The target was the bacterial small ribosomal subunit protein uS11.

Target sequence: MAKGKKVKAKVKKKKKLHVPVGRLFVTSTYNNTVITLTDVDGNVLSWSSGGHIGYKGARKATAFSAQQAAEKLIDLALSQFQMKKLSIMSKGPGLGREPVIRSFQGSPIEVTSIKDVTPRPHNGTRDRSIKRK

Starting minibinder sequence: SEEEYYAELEEFQEEFEGQPANPEMLRALRRYLRRLERRPEKNDPVQMLIDILKILIETVEELVAEKENQ

Predicted structure:
């Protein structure tokens, strides 16, 4: 499929490793936090998980492991992608959201926006109150 | 074992990184999840990987939907 393009894949990846603006997707549950780093077009650059980091600690680590997962991605964003700006989209009720956001805010990367994209039927046009029974 | 868990996670991460969030990626992630869910024993490392995969699939689904909605 991409064999003819493999000759330049390493060079292309090095050029793509200059990603000054990125997006971060933070999804947290009460057991895990998974963070995904993409460019503005949605191409996945890397990801990390608090559960992956804190597995040996008996899965206790929504806050601390989430922070460590974030620090791993911050290091990658700065060293491999030379990222300058980042927008954050967070989802889910878990405790890992805040540590991740705080870690990125304390980094050299400028956090340009933070949006909560947790799916909620806000106006509930399909979920009318008379149907809640 | 723990070493097999980390090796699988690393291999999966390399397959996932640098790829566009498209339906082909969704199919690959779902295929991998299905393989893990079919395992006869699901110890803590395997269950953790299943949970991670489900979250990643949701993220990619949102990215795919975002591109379709422009």
């Amino acid at each position: 499929m991409a064999k003819g393009k493999k000759v330049k894949a390493k060079v292309k990846k090095k050029k793509k490793l200059h990603v000054p603006v990125g997006r971060l997707f933070v999804t947290s549950t009460y057991n895990n936090t998974v963070i995904t780093l993409t460019d503005v077009d949605g191409n996945v650059l890397s990801w990390s998980s608090g559960g992956h980091i804190g597995y040996k600690g008996a899965r206790k680590a929504t806050a601390f492991s989430a922070q460590q997962a974030a620090e791993k991605l911050i290091d990658l964003a700065l060293s491999q992608f030379q990222m300058k700006k980042l927008s954050i989209m967070s989802k889910g009720p878990g405790l890992g959201r805040e540590p991740v956001i705080r870690s990125f805010q304390g980094s050299p990367i400028e956090v340009t926006s933070i949006k909560d994209v947790t799916p909620r039927p806000h106006n509930g046009t399909r979920d009318r109150s008379i149907k809640r029974k | 074992s723990e070493e097999e868990y980390y090796a699988e996670l690393e291999e999966f991460q390399e397959e996932f990184e640098g790829q566009p969030a498209n339906p082909e990626m969704l199919r690959a992630l779902r295929r991998y999840l299905r393989r893990l869910e079919r395992r006869p024993e699901k110890n803590d490392p395997v269950q953790m990987l299943i949970d991670i995969l489900k979250i990643l699939i949701e993220t990619v689904e949102e990215l795919v939907a975002e591109k379709e909605n422009q």

Every structure and binding effect described here was predicted by computation rather than measured.

When P45Y was put into the binder in the first trial, predicted affinity for the target held. P45, in the binder's third helix, had no stable partner, whereas the tyrosine lay against I53 in a target loop. The added hydrophobic contact brought no evident benefit, and the starting design remained the current lead.

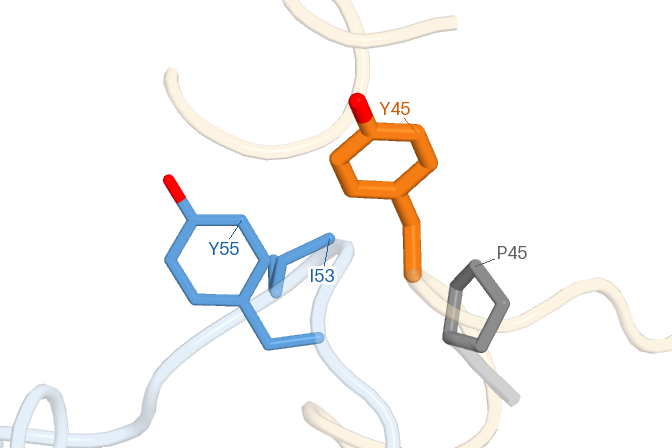
P45Y is shown near target I53 and Y55, with the old side chain in gray, the new one in orange and target residues in blue. Each close-up shows one of several predicted models, with close polar atoms joined by dashes; some don't hold up in repeat predictions, and the text doesn't count them.

Scoring F16Y suggested essentially unchanged binding. In the loop after the binder's first helix, F16 had rested on target V44, which the more polar tyrosine only grazed. Binder E17 lost its hydrogen bond to target S46, while binder K67 gained one to target N43. These changes may have offset each other, and the mutation was not kept.

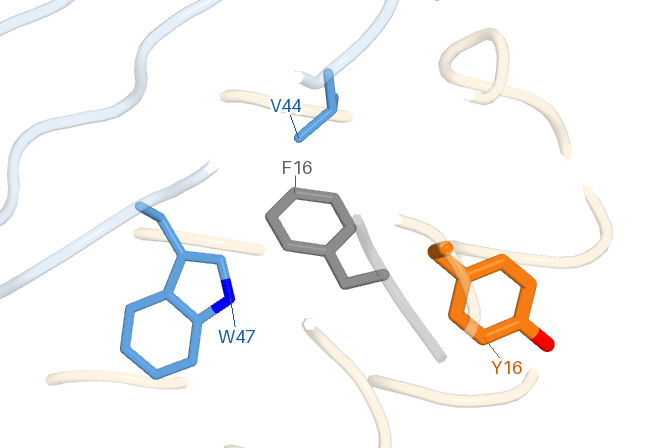
F16Y is shown with target V44 and W47.

E17Q left predicted binding steady against the current lead. The binder's loop glutamate had touched target L45 and S46 and hydrogen-bonded to the serine; glutamine retained only the L45 contact. Neither the charge nor that hydrogen bond seemed essential, but with nothing gained, E17 stayed.

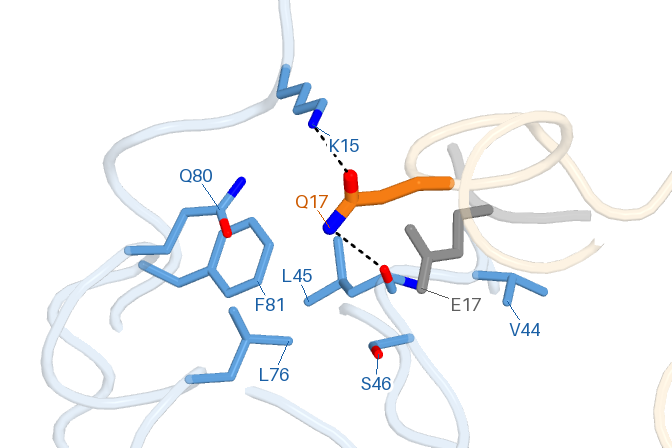
E17Q is shown among target residues including V44, L45 and S46.

With Y5Q+L9M, computed affinity stayed about the same. In the binder's first helix, Y5 had only brushed target H52, and glutamine found no lasting partner. Methionine preserved the contact of L9 with target W47 but not with H52, which met binder M48 and I52 instead. The packing appeared simply to be redistributed, and neither mutation was retained.

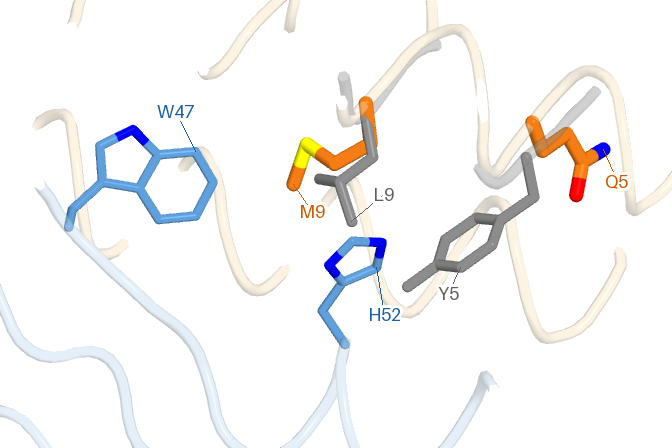
Y5Q+L9M is shown with target W47 and H52.

When P45Q was introduced, predicted affinity was little changed. Like the proline, glutamine made no persistent contact with the target. The binder shifted its pose and its E17 parted from target S46, another sign that this hydrogen bond mattered little. The current lead stood.

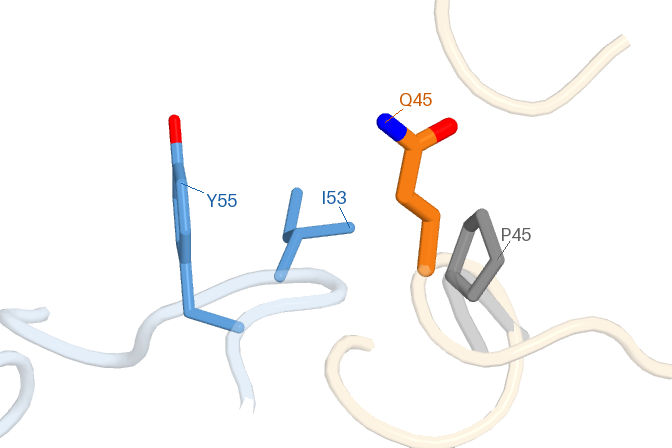
P45Q is shown near target I53 and Y55.

Scoring F12M suggested better binding to the target. Both residues lay against target W47 from the binder's first helix, while binder I52 lost touch with W47 and binder E17 with target S46. A flexible thioether may fit against the indole more easily than a rigid phenyl ring, although the contacts alone did not explain the gain. F12M was carried forward into the current lead.

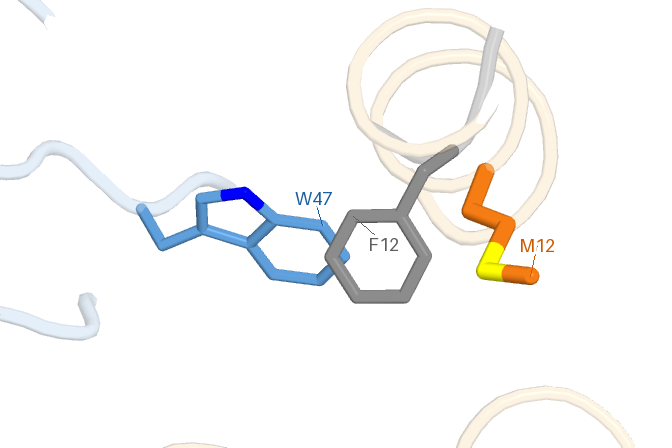
F12M is shown beside target W47.

Under I52L+I55H, predicted binding deteriorated relative to the current lead. In the binder's third helix, I52 had touched target V34 and S49, but leucine reached only V34. Histidine retained the contacts of I55 with target T27 and V34. Elsewhere, binder L9 lost target W47 and binder L56 lost V34. The β-branched isoleucines probably fitted these target strands better, though neither mutation could be blamed separately. Both were discarded.

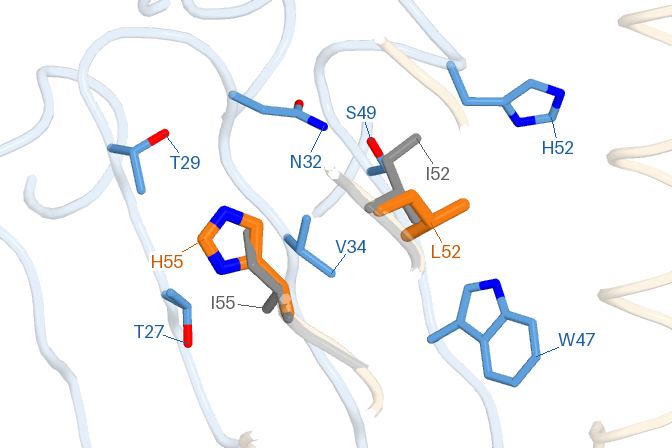
I52L+I55H is shown with target residues including T27, V34 and S49.

As a result of L9R+Q13N, modelled affinity decreased. In the binder's first helix, arginine exchanged the packing of L9 on target W47 for hydrogen bonds to the backbone of target S49 and G51. The shorter asparagine still touched and hydrogen-bonded to W47, but lacked the bonds Q13 had made to the W47 backbone and target S46. Polar groups must shed water to pair, so the new bonds may not have repaid the losses. The pair was dropped.

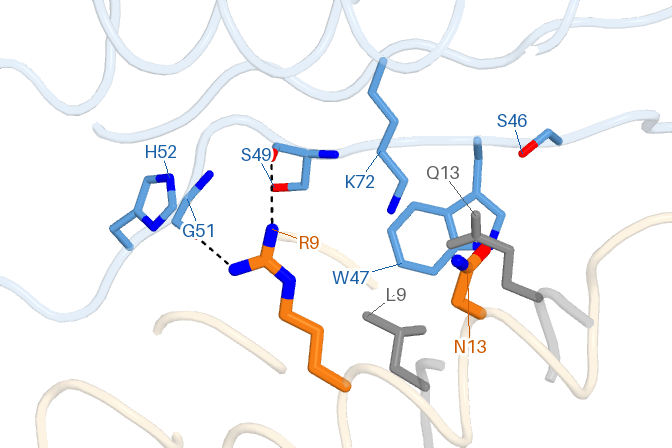
L9R+Q13N is shown with target residues including S46, W47, S49 and G51.

When I55F was put into the binder, predicted affinity fell sharply. Phenylalanine kept the isoleucine's contacts with target T27 and V34 and also reached T29, so lost contacts could not account for the result. Together with the earlier trial containing histidine here, this suggested that a ring suited the site less well than a compact aliphatic group. I55 was retained.

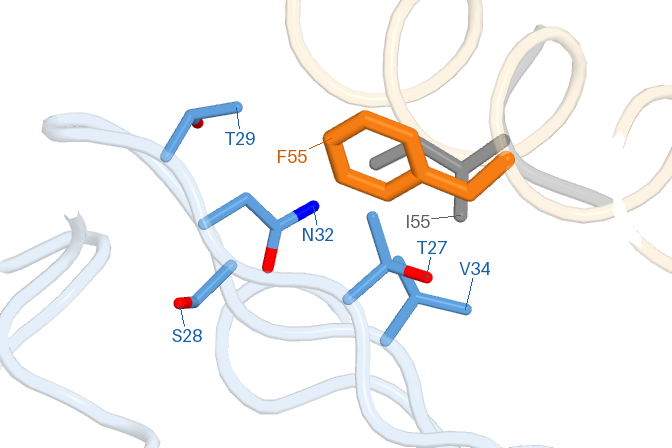
I55F is shown with target residues including T27, T29 and V34.

Scoring G18L suggested far better binding. Glycine in the binder's short strand had offered only a backbone hydrogen bond to target V44. Leucine kept it, added another to the backbone of target L45, and laid its side chain against target L45 and F81. Farther away, binder Y5 engaged target G51 and I53, and binder Y6 formed a hydrogen bond to target H52. Replacing flexible glycine plausibly steadied the strand pairing while burying nonpolar surface. G18L joined F12M in the current lead.

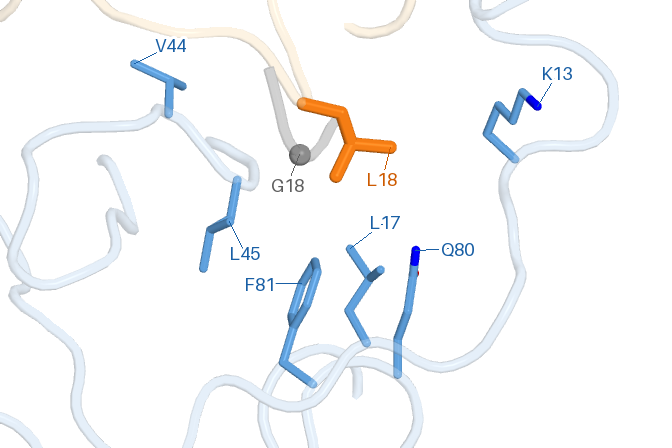
G18L is shown with target residues including V44, L45 and F81.

M48E+I52E made predicted binding much poorer than that of the current lead. In the binder's third helix, M48 had touched target N32, G51 and A58, whereas glutamate met only K60. At binder position 52, glutamate kept target V34 and S49, lost W47, and hydrogen-bonded to N32 and S49. The cost of desolvating carboxylates where nonpolar side chains had sat probably outweighed those bonds. Neither mutation was kept.

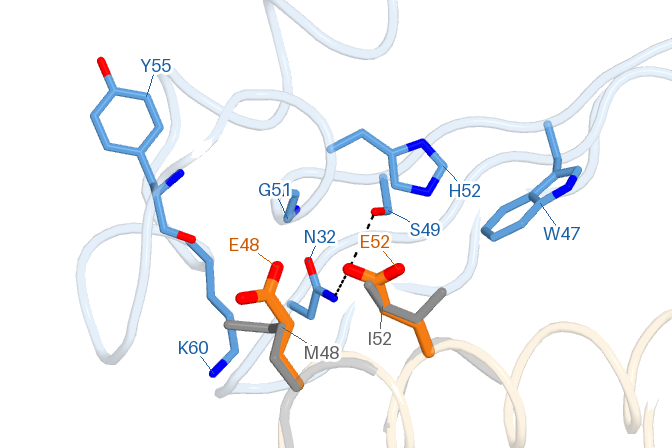
M48E+I52E is shown with target residues including N32, W47, S49 and K60.

As a result of P20T+M48Y, computed affinity decreased. P20 in the binder's strand had only skimmed target G42 and N43, and threonine made a hydrogen bond to N43. Tyrosine kept the methionine's contacts with target N32 and G51, reached Y55 and K60, and hydrogen-bonded to N32 and the K60 backbone. However, binder Y5 and P45 moved from target I53 to Y55, and binder Y6 lost its bond to target H52. That rearrangement may have cost more than the new bonds supplied, and the pair was set aside.

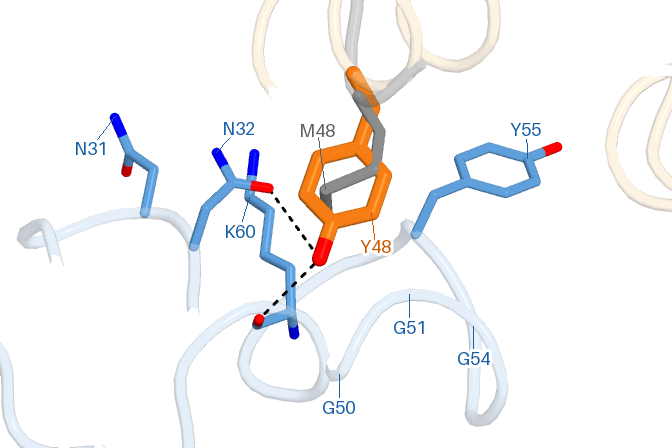
M48Y is shown with target residues including N32, G51, Y55 and K60.

When A21N was introduced, predicted affinity fell. Alanine, in the loop after the binder's strand, had shared a backbone hydrogen bond with target G42; asparagine had no stable contact. The pose shifted, binder N22 bonded to G42 instead, and binder L18 lost both backbone bonds to target V44 and L45. The larger side chain apparently disturbed the neighbouring strand pairing, and A21 stayed.

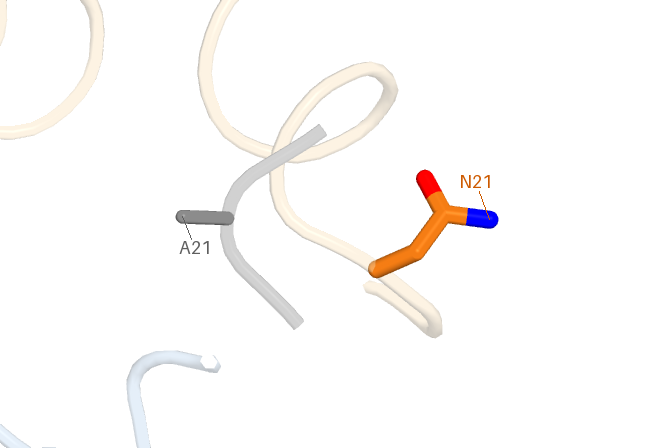
A21N is shown with the old binder laid onto the new pose and no target residue near enough to draw.

Scoring Q19N suggested far poorer binding. Binder Q19 had paired with target V44 through its backbone, but asparagine made no lasting contact. The binder moved, and its L18 lost both backbone bonds as well as its packing against target L45. Asparagine favors extended strands less than glutamine does, which may explain how a small side-chain change undid main-chain recognition. The mutation was rejected.

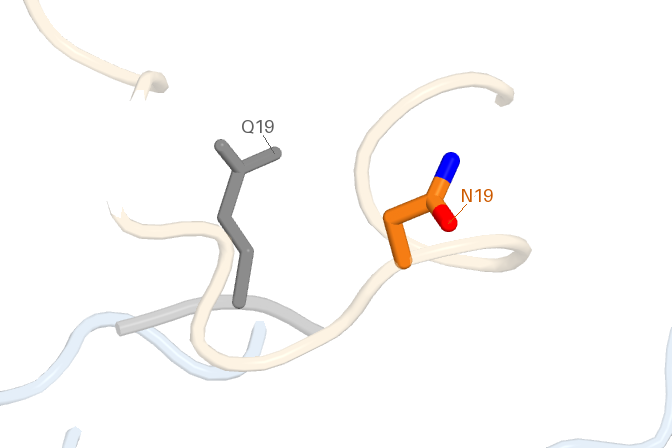
Q19N is shown with the old binder superimposed on the new pose and no target residue within drawing range.

L18I kept predicted binding level with the current lead. Isoleucine preserved the backbone bonds to target V44 and L45 and the packing against L45, but no longer reached target F81. The earlier benefit at this position therefore seemed to depend more on strand pairing and covering L45 than on F81. Leucine remained in place.

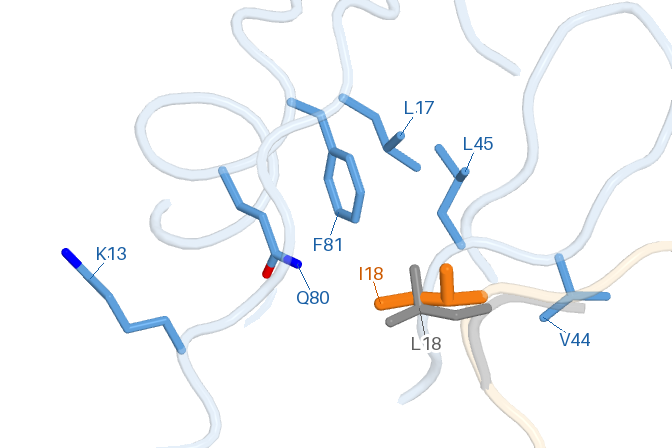
L18I is shown with target residues including V44, L45 and F81.

Following P45K+E62K, modelled affinity held. Lysine at binder position 45 touched target I53, as the proline did in the current lead. Farther along the third helix, the charge reversal removed the salt bridge from E62 to target K91, and the new lysine lay against target F25. Either the bridge contributed little or the new packing compensated for it. Neither mutation was adopted.

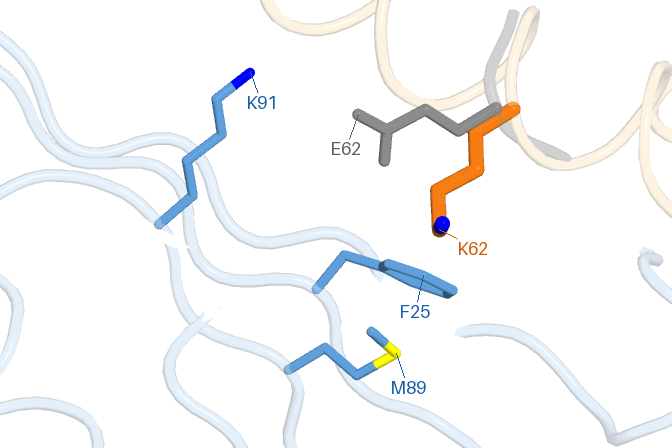
E62K is shown with target F25, M89 and K91.

When Q13E+Y32R was put into the binder, predicted affinity remained about the same. Glutamate kept the glutamine's packing against target W47 and added a hydrogen bond to target H52 and a salt bridge to target K72. Position 32, in the binder's second helix, had no regular target contact with either side chain. The added polar interactions perhaps only replaced those with water, and the current lead was unchanged.

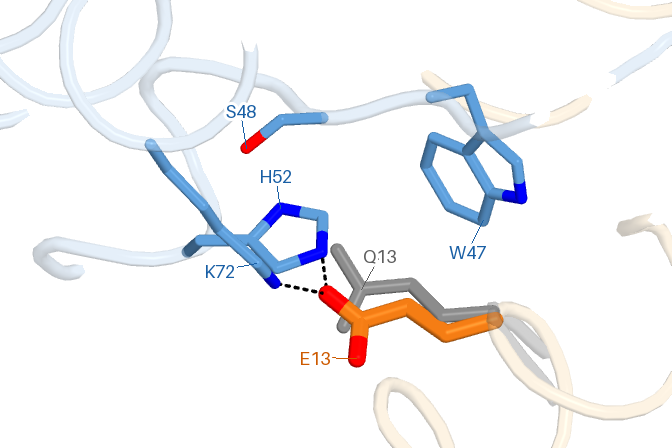
Q13E is shown with target W47, S48, H52 and K72.

Scoring L56F+L63I suggested better binding to the target. In the binder's third helix, L56 had touched only target W47, whereas phenylalanine spanned T36, V44 and W47. Isoleucine kept the contact of L63 with target F25 and added G42. Binder Q13 gained a backbone hydrogen bond with W47, while binder L9 lost contact with that residue. Fuller nonpolar coverage of the target's sheet was a likely cause, although the two contributions were not separated. Both mutations were carried forward.

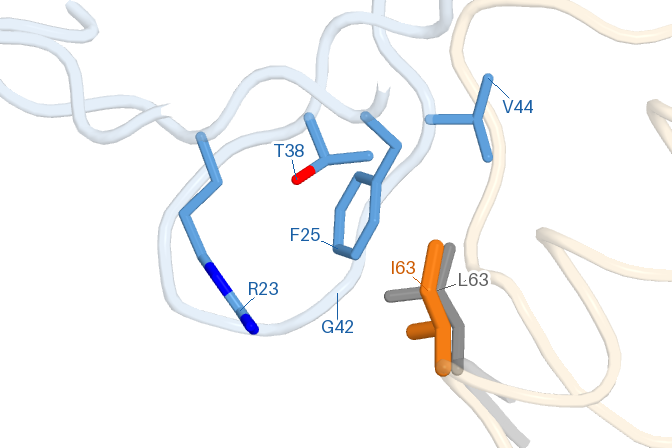
L63I is shown with target residues including F25, T38 and G42.

The best design overall carried F12M+G18L+L56F+L63I. It was predicted to bind far better than the starting design, and its interface was modelled with confidence.

Final sequence: SEEEYYAELEEMQEEFELQPANPEMLRALRRYLRRLERRPEKNDPVQMLIDILKIFIETVEEIVAEKENQ

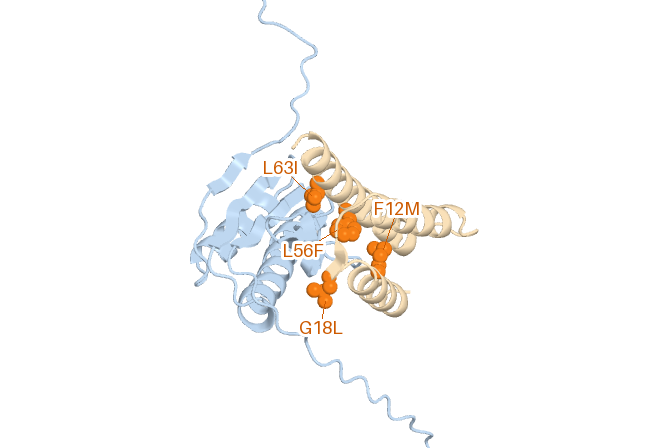
The final complex is shown with the target in pale blue, the binder in pale orange and side chains that differ from the start as orange spheres.

The predictions favored, above all, a binder that paired a short strand with the target's backbone. Binder positions 18 and 19 bonded to the target's V44–L45 segment, and position 21 to target G42. A branched hydrophobic residue at 18, either leucine or isoleucine, also covered target L45. Glutamine at 19 and alanine at 21 preserved this arrangement, whereas asparagine at either position disrupted it.

They also favored well-fitted nonpolar side chains across the target's sheet. Target W47 was surrounded by binder M12, Q13, I52 and F56, with methionine preferred to phenylalanine at 12. Binder I55 covered target T27 and V34, and binder T59 and I63 covered target F25; F56 and I63 were favored as a pair. Nearby, binder M48 lay against target G51 and I53. Salt bridges joined binder E17, E62 and E66 to target K12, K91 and R23, respectively, but replacements at 17 and 62 were tolerated, and 66 was never tested.

By these predictions, the changes to avoid were those that loosened the strand pairing or placed a ring at binder position 55. Paired trials also cautioned against glutamates at 48 and 52, arginine at 9 with asparagine at 13, and threonine at 20 with tyrosine at 48. Extra side-chain hydrogen bonds were no guarantee of improvement, and the modelled gains all came from hydrophobic substitutions that left the backbone pairing intact or extended it.